# Swapping side chains on a minibinder for a DNA repair methyltransferase

The target is methylated-DNA--protein-cysteine methyltransferase from Gammaproteobacteria.

Target sequence: MPLLFSQKIETPLGRMWITASHRGVCLAEFAGTQRIERESRDLERLFQARTELGENEHTQQAARELTAYFRGERQTFSVALDTPGTDLQRHVWAALRDIPFGTTTHYQALAARINKPAAVRAVAAANGANRVSILIPCHRVIGKDGALTGYGGGLQRKAWLLAHERGERQAVSGLFA

Starting minibinder: MTNEELLARMNRALAQAEAMGDEDGEQFASMMKYYKRELVGGHLSDRMRVQSEALIAAIEAEYARRQ

The two are predicted to dock like this:
């Protein structure tokens, strides 16, 4: 039976778990939610694998790159990803990776970019289904009116990440509230 | 302020966060431990100093509110 390896890192937004197959990172998610438990079960089913505490080359690379990102030393990522999903999910997740650091886009623009302009709600759902926080920058997609909608790590974390990428002062009061 | 002064403030804020005894306190403590580790390791940039000072203030205010 294949193995998924899972290690943790500490971030200014809390502990994150990083899980990888032998091909790449398949999960990067904040600890302490039912979301990560569901995602882990889904990945074990999809990979027909078990998860063990430990590291492989991909979890180690992701840990280094995310650490540098939170330090403001890195803006882009080179770690390999292994992200099973529907065709729509995979198209959305690939398009998300092209959103530049420090910028945002709207769900309508994302849907148009993947040639699915009539499927905005389905695109938004695919964005929200992202298991690989930050490395796939789903936090960079906002509502057309500027609303911070839909982020699996919580809207306060989303706001923090956007301010971090823009070099702006973050308000920390109300984080995780 | 010096790194030594900031570290002392971080340690005080960390103790306050740990004394809260609930999930909010645990989250504040986790965040403060992150900035403390970065300061001690020589990786605390000017922006991270501003972030850590804001976190210290948030912990102090919440601790005082609970007293």
């Amino acid at each position: 039976m294949p193995l998924l390896f899972s290690q943790k890192i500490e971030t200014p937004l809390g502990r994150m778990w990083i899980t990888a197959s032998h091909r790449g990172v398949c999960l990067a998610e904040f600890a302490g939610t039912q979301r990560i438990e569901r995602e882990s079960r889904d990945l074990e089913r999809l990979f027909q694998a078990r998860t063990e505490l430990g590291e492989n080359e991909h979890t180690q690379q992701a840990a280094r790159e995310l650490t540098a990102y939170f330090r403001g030393e890195r803006q882009t990522f080179s770690v390999a990803l292994d992200t099973p999903g529907t065709d729509l999910q995979r198209h959305v997740w690939a398009a998300l990776r092209d959103i530049p650091f420090g910028t945002t886009t709207h769900y309508q623009a994302l849907a148009a970019r993947i040639n699915k302009p009539a499927a905005v709600r389905a695109v938004a759902a695919a964005n929200g289904a992202n298991r690989v926080s930050i490395l796939i920058p789903c936090h960079r997609v906002i509502g057309k009116d500027g609303a911070l909608t839909g982020y699996g790590g919580g809207l306060q974390r989303k706001a923090w990440l956007l301010a971090h990428e823009r070099g702006e002062r973050q308000a920390v009061s109300g984080l995780f509230a | 302020m010096t790194n030594e002064e900031l570290l002392a403030r971080m340690n005080r804020a960390l103790a306050q966060a740990e004394a809260m005894g609930d999930e909010d306190g645990e989250q504040f403590a986790s965040m403060m431990k992150y900035y403390k580790r970065e300061l001690v390791g020589g990786h605390l940039s000017d922006r991270m100093r501003v972030q850590s000072e804001a976190l210290i203030a948030a912990i102090e205010a919440e601790y005082a509110r609970r007293q």

All structures and binding outcomes here are computed rather than measured, and reflect how a model rates the interface.

## S30E

What happens when a small serine in the binder's second helix becomes glutamate? S30E is predicted to weaken binding, so the starting design remains the current lead. Ser30 only grazes the target's Glu10, Gly14 and Arg15, and the mutant cannot be placed reliably. A longer, acidic side chain may crowd this spot or repel Glu10.

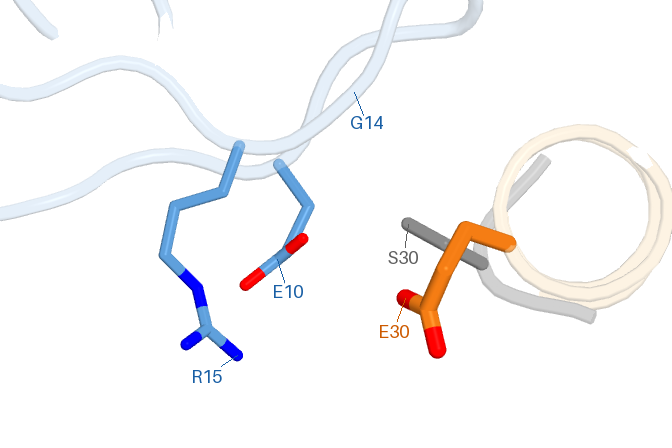
S30E is shown with the old side chain in gray, the new one in orange, and target residues Glu10, Gly14 and Arg15 in blue. In every panel, a dashed line is a polar contact in that particular model; some don't hold up in repeat predictions, and the text doesn't count them.

## Y34M and E38D

How does helix 2 fare with Y34M and E38D together? Predicted affinity is lower, and both swaps are dropped. Binder Tyr34 lies against the target's Glu10, Thr11 and Pro12, while binder Glu38 forms a salt bridge with target Arg71. The mutant has no trustworthy pose. Losing the ring, shortening the acid's reach, or both could be responsible.

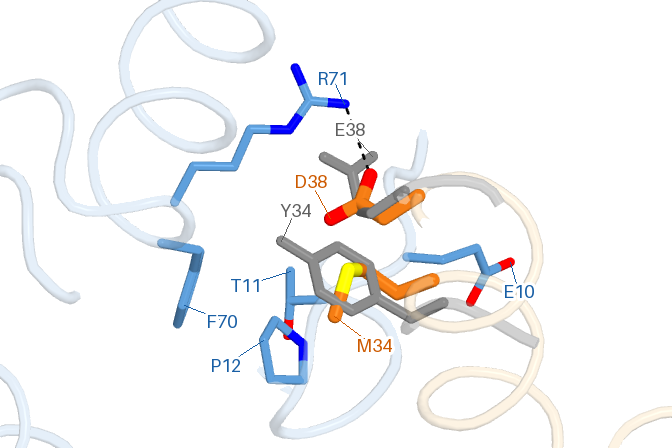
Y34M and E38D appear with target residues Glu10, Thr11, Pro12, Phe70 and Arg71.

## R47Y and M48V

What about R47Y with M48V, in helix 3? This mutant is predicted to bind worse and is set aside. In the current lead, Arg47 rests on target Gly167 and Met48 on target Arg71. A rigid ring and a short, branched valine may fit less well than these flexible chains, but the mutant's placement is uncertain and neither swap is tested alone.

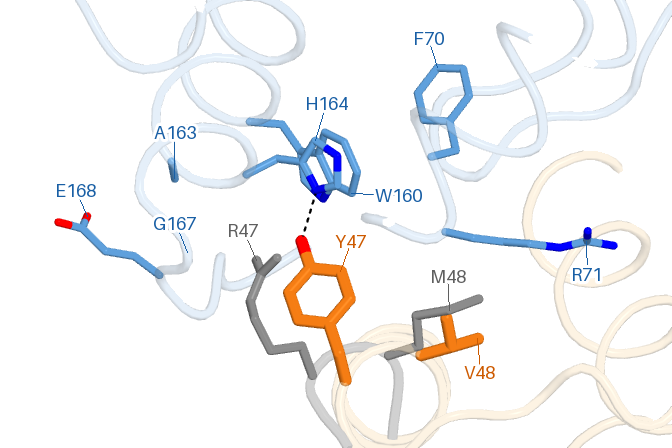
R47Y and M48V are drawn with target residues including Arg71, Trp160 and Gly167.

## Y35W and H43N

Does it matter if Y35W enlarges a ring in helix 2 while H43N removes one from the following loop? Predicted binding is about the same, and the current lead stands. Trp35 touches target Pro12 as tyrosine does, and Asn43 takes over histidine's contact with target Arg71. Binder Gln27 and Arg37 gain hydrogen bonds to the target's backbone, without evident benefit.

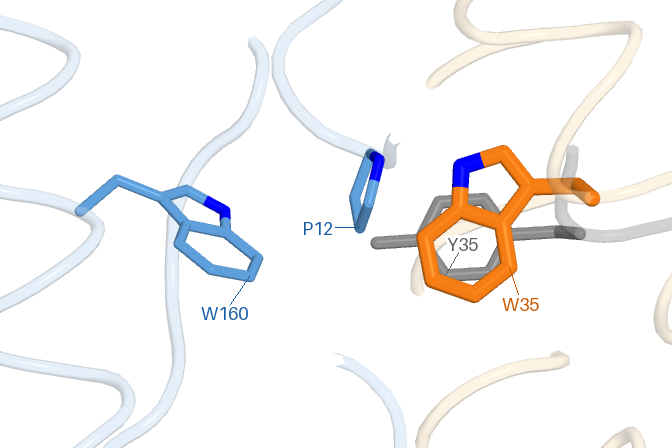
Y35W is shown beside target Pro12 and Trp160.

## L55F

What does an aromatic ring do in place of Leu55, in helix 3? L55F leaves predicted affinity essentially unchanged and is not kept. Leucine contacts target Val172, whereas phenylalanine contacts target Phe176. Binder Gln27 and Met31 lose their own contacts with Phe176, so the swap seems mainly to redistribute packing.

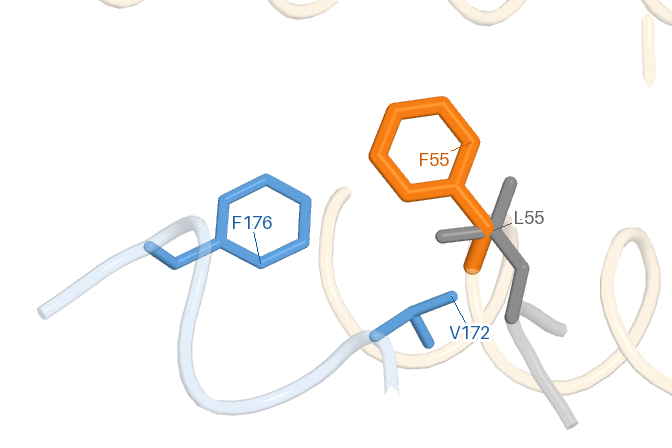
L55F appears with target Val172 and Phe176.

## M31Q

What follows when Met31, in helix 2, becomes a polar glutamine? M31Q is predicted to boost binding greatly, and this mutant becomes the current lead. Methionine nestles against the target's Pro12, Leu175 and Phe176. Glutamine still touches Pro12 and Phe176, adds Leu13, and hydrogen-bonds to the backbone of target Pro12, Gly174 and Phe176.

The two side chains are similar in size, but an amide can both donate and accept hydrogen bonds. It probably satisfies exposed backbone groups, tying two target loops together. The pose also shifts, bringing binder Glu26 into a salt bridge with target Arg15.

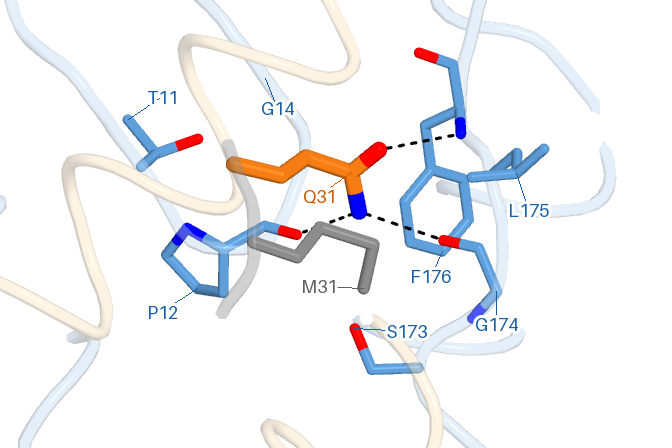
M31Q is shown among target residues including Pro12, Gly174, Leu175 and Phe176.

## Q51F

And if a glutamine in helix 3 turns hydrophobic? Q51F is predicted to diminish binding, so Gln51 stays. Glutamine hydrogen-bonds to target Gln170. Phenylalanine gives up that bond to lie against the target's Trp160, Gln170, Val172 and Leu175. The wider contact apparently fails to repay the loss of a well-placed polar one.

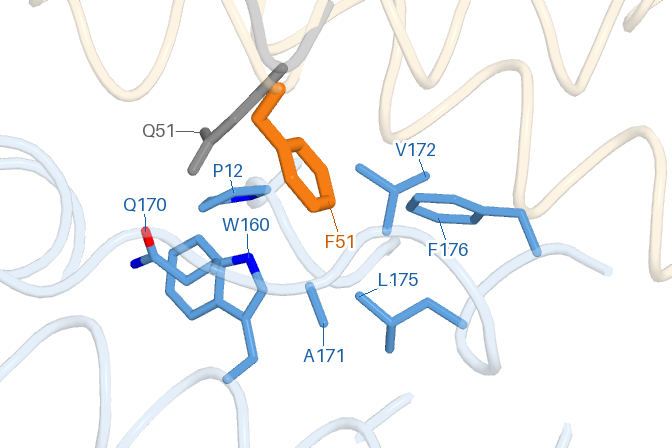
Q51F is drawn with target residues including Trp160, Gln170, Val172 and Leu175.

## D24M

How does methionine compare with Asp24 in helix 2? Predicted affinity is far lower with D24M, which is discarded. Aspartate touches target Ala177, and the mutant finds no dependable pose. That modest contact does not explain so large a loss.

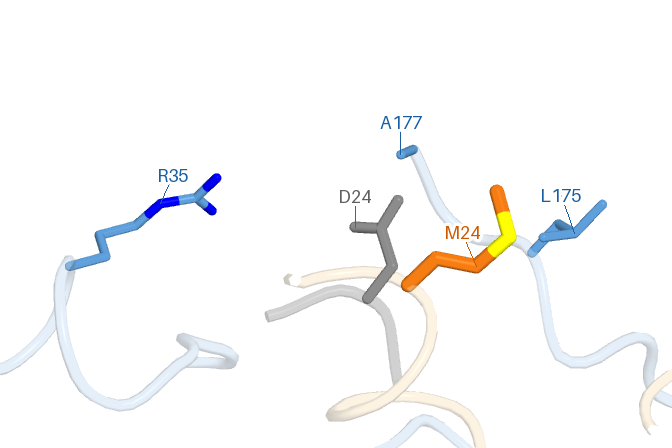
D24M appears with target Arg35, Leu175 and Ala177.

## R37Q

What comes of removing a positive charge from helix 2? R37Q is predicted to bind about as well as the current lead, which stays in place. Arg37's salt bridge with target Glu10 disappears, and glutamine scarcely reaches that residue. Binder Ser30 picks up a hydrogen bond to Glu10, which may compensate.

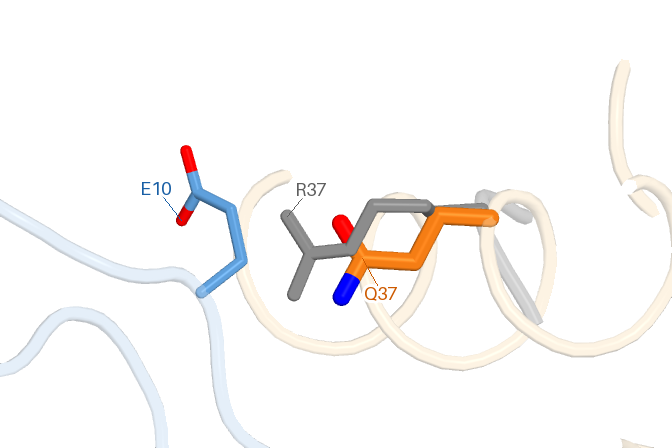
R37Q is shown near target Glu10.

## K33R

Does one basic side chain differ from another at position 33 of helix 2? K33R is predicted to weaken binding and is left behind. Lysine leans on target Glu10, and arginine keeps that contact while adding a salt bridge. Binder Gln27 loses its hold on target Gly14 and Arg15, but it does so harmlessly with R37Q, so the contacts leave this decline unexplained.

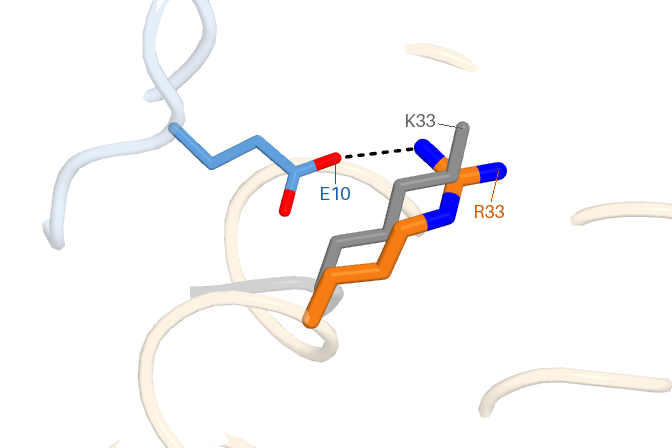
K33R is drawn beside target Glu10.

## A58E

What if Ala58, in helix 3, grows into glutamate? The A58E mutant is predicted to bind worse, and alanine is retained. A nonpolar contact with target Leu175 gives way to a hydrogen bond with the backbone of target Gly174. Drawing a charge partly out of water may cost more than that bond returns.

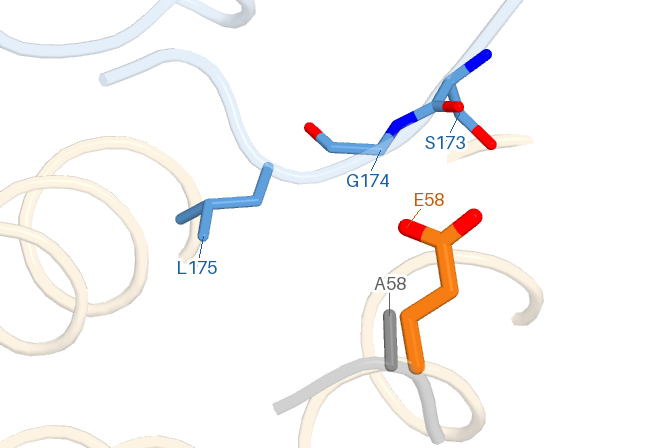
A58E appears with target Ser173, Gly174 and Leu175.

## Y34F and R37Q

How does R37Q behave alongside Y34F, one helical turn away? The pair is predicted to strengthen binding, and both swaps enter the current lead. Phe34 covers the same target residues as tyrosine: Glu10, Thr11, Pro12 and Phe70. As before, Gln37 forfeits the salt bridge to Glu10 while binder Ser30 gains a hydrogen bond there.

Because R37Q alone makes little difference, the gain probably comes from Y34F, by itself or in combination. Removing the hydroxyl may avoid burying a polar group while preserving the ring.

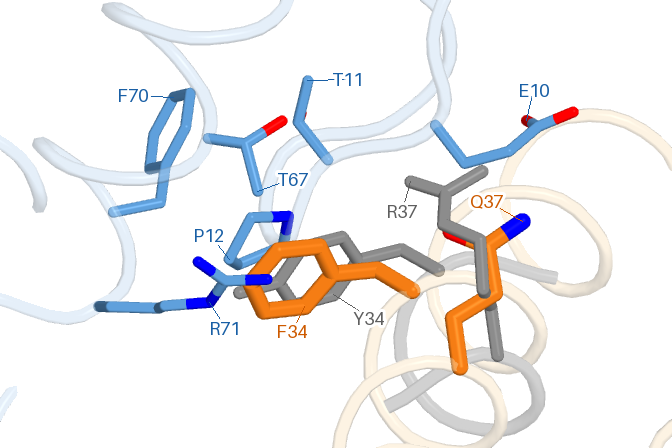
Y34F and R37Q are shown with target residues including Glu10, Thr11, Pro12 and Phe70.

## F34T

What does threonine do at that same position 34? F34T is predicted to diminish binding sharply, so Phe34 remains. With the ring gone from target Glu10, Thr11, Pro12 and Phe70, no reliable pose emerges. Threonine is probably too short to cover this patch, and it also suits helices poorly. The earlier mutant containing Y34M is consistent with a need for an aromatic ring.

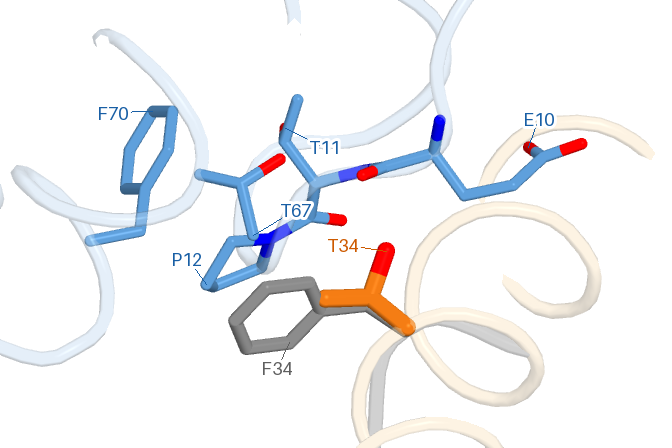
F34T, laid onto the earlier design's pose, appears with target Glu10, Thr11, Pro12, Thr67 and Phe70.

## E38W

How does a bulky tryptophan fare in place of Glu38, in helix 2? Predicted affinity is lower, and E38W is not adopted. Tryptophan rests on target Thr67 and Arg71 but cannot reproduce glutamate's salt bridge with Arg71. Charge pairing seems to be worth more here than extra surface.

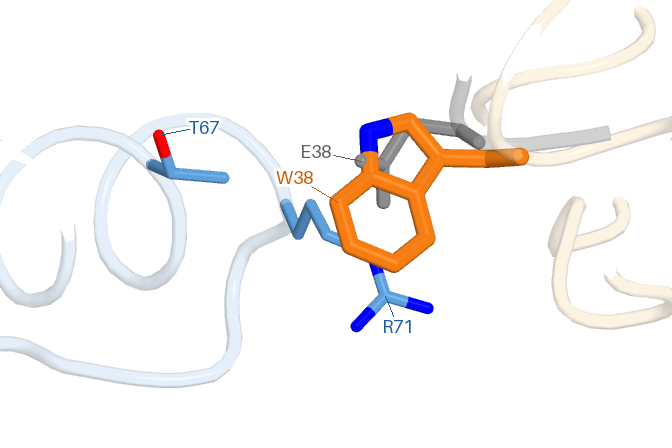
E38W is drawn with target Thr67 and Arg71.

## E53L

What is the effect of trading an acid in helix 3 for leucine? The E53L mutant is predicted to bind better and takes over as the current lead. Neither side chain makes a lasting contact with the target, so the interface offers no explanation. Leucine favors helices and might steady the binder's own fold.

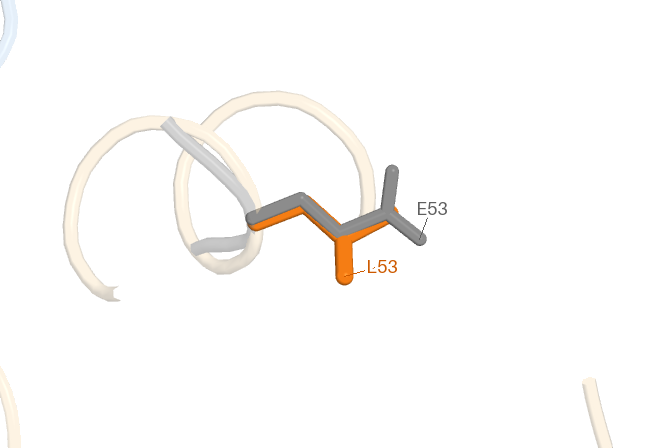
E53L is shown with no target residue close enough to be drawn.

## K33D

What happens when the charge at position 33 is reversed? K33D is predicted to weaken binding, leaving the current lead unchanged. Lys33 touches target Glu10, though it sits near the similarly charged target Arg15. Aspartate also touches Glu10, setting acid against acid, and that repulsion is a plausible cause. Binder Gln27 also loses contacts with target Leu175 and the backbone of Phe176.

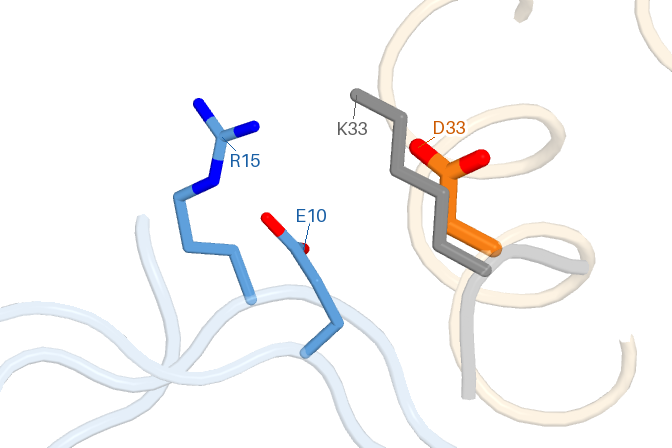
K33D appears with target Glu10 and Arg15.

## L55F in the current lead

How does L55F fare in the present sequence? It is predicted to bind far worse and is rejected. Leu55 now only brushes target Gly174, whereas phenylalanine presses against it, and binder Asp24 and Gln27 lose contact with target Leu175. The ring may displace the target's tail. The same swap is neutral in the starting design, where that tail meets the binder differently, so tolerance appears to depend on the pose.

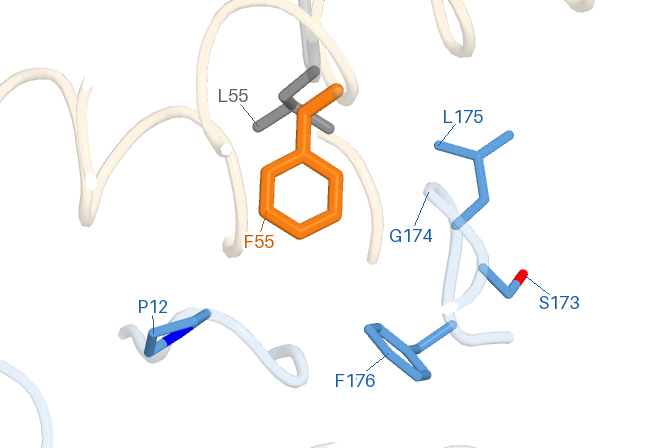
L55F is shown with target Pro12, Ser173, Gly174, Leu175 and Phe176.

## What the predictions favor

The best design overall carries M31Q, Y34F, R37Q and E53L. It is predicted to bind far better than the start, and its interface is modelled with confidence.

Final sequence: MTNEELLARMNRALAQAEAMGDEDGEQFASQMKFYKQELVGGHLSDRMRVQSLALIAAIEAEYARRQ

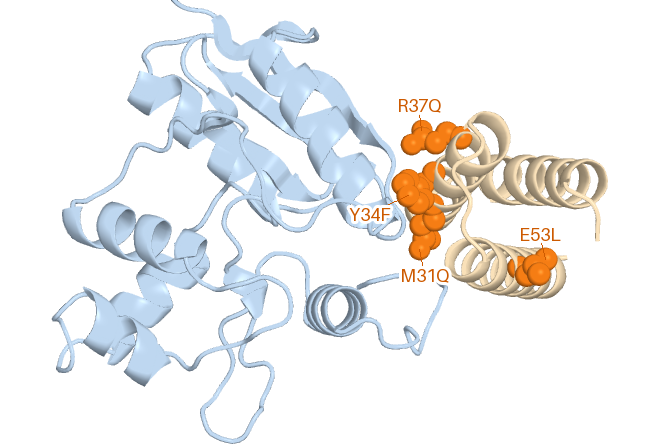
The whole final complex is shown with the target in pale blue, the binder in pale orange, and side chains that differ from the start as orange spheres.

The predictions favor an interface carried mainly by the binder's second helix. Position 31 prefers glutamine, whose amide links the backbones of target Pro12 and Gly174. Position 34 calls for an aromatic ring over target Pro12 and Phe70, probably best without a hydroxyl. Glutamate at 38 pairs with target Arg71, and in helix 3, glutamine at 51 hydrogen-bonds to target Gln170.

Around these, the predictions favor keeping the binder's Asp24, Lys33 and the small Ser30 and Ala58, with leucine at 53 away from the interface. They disfavor acids at binder positions 30, 33 and 58, and aromatic rings in place of the polar contacts at 38 and 51. In the final pose, they also disfavor a bulky ring at 55 beside the target's tail.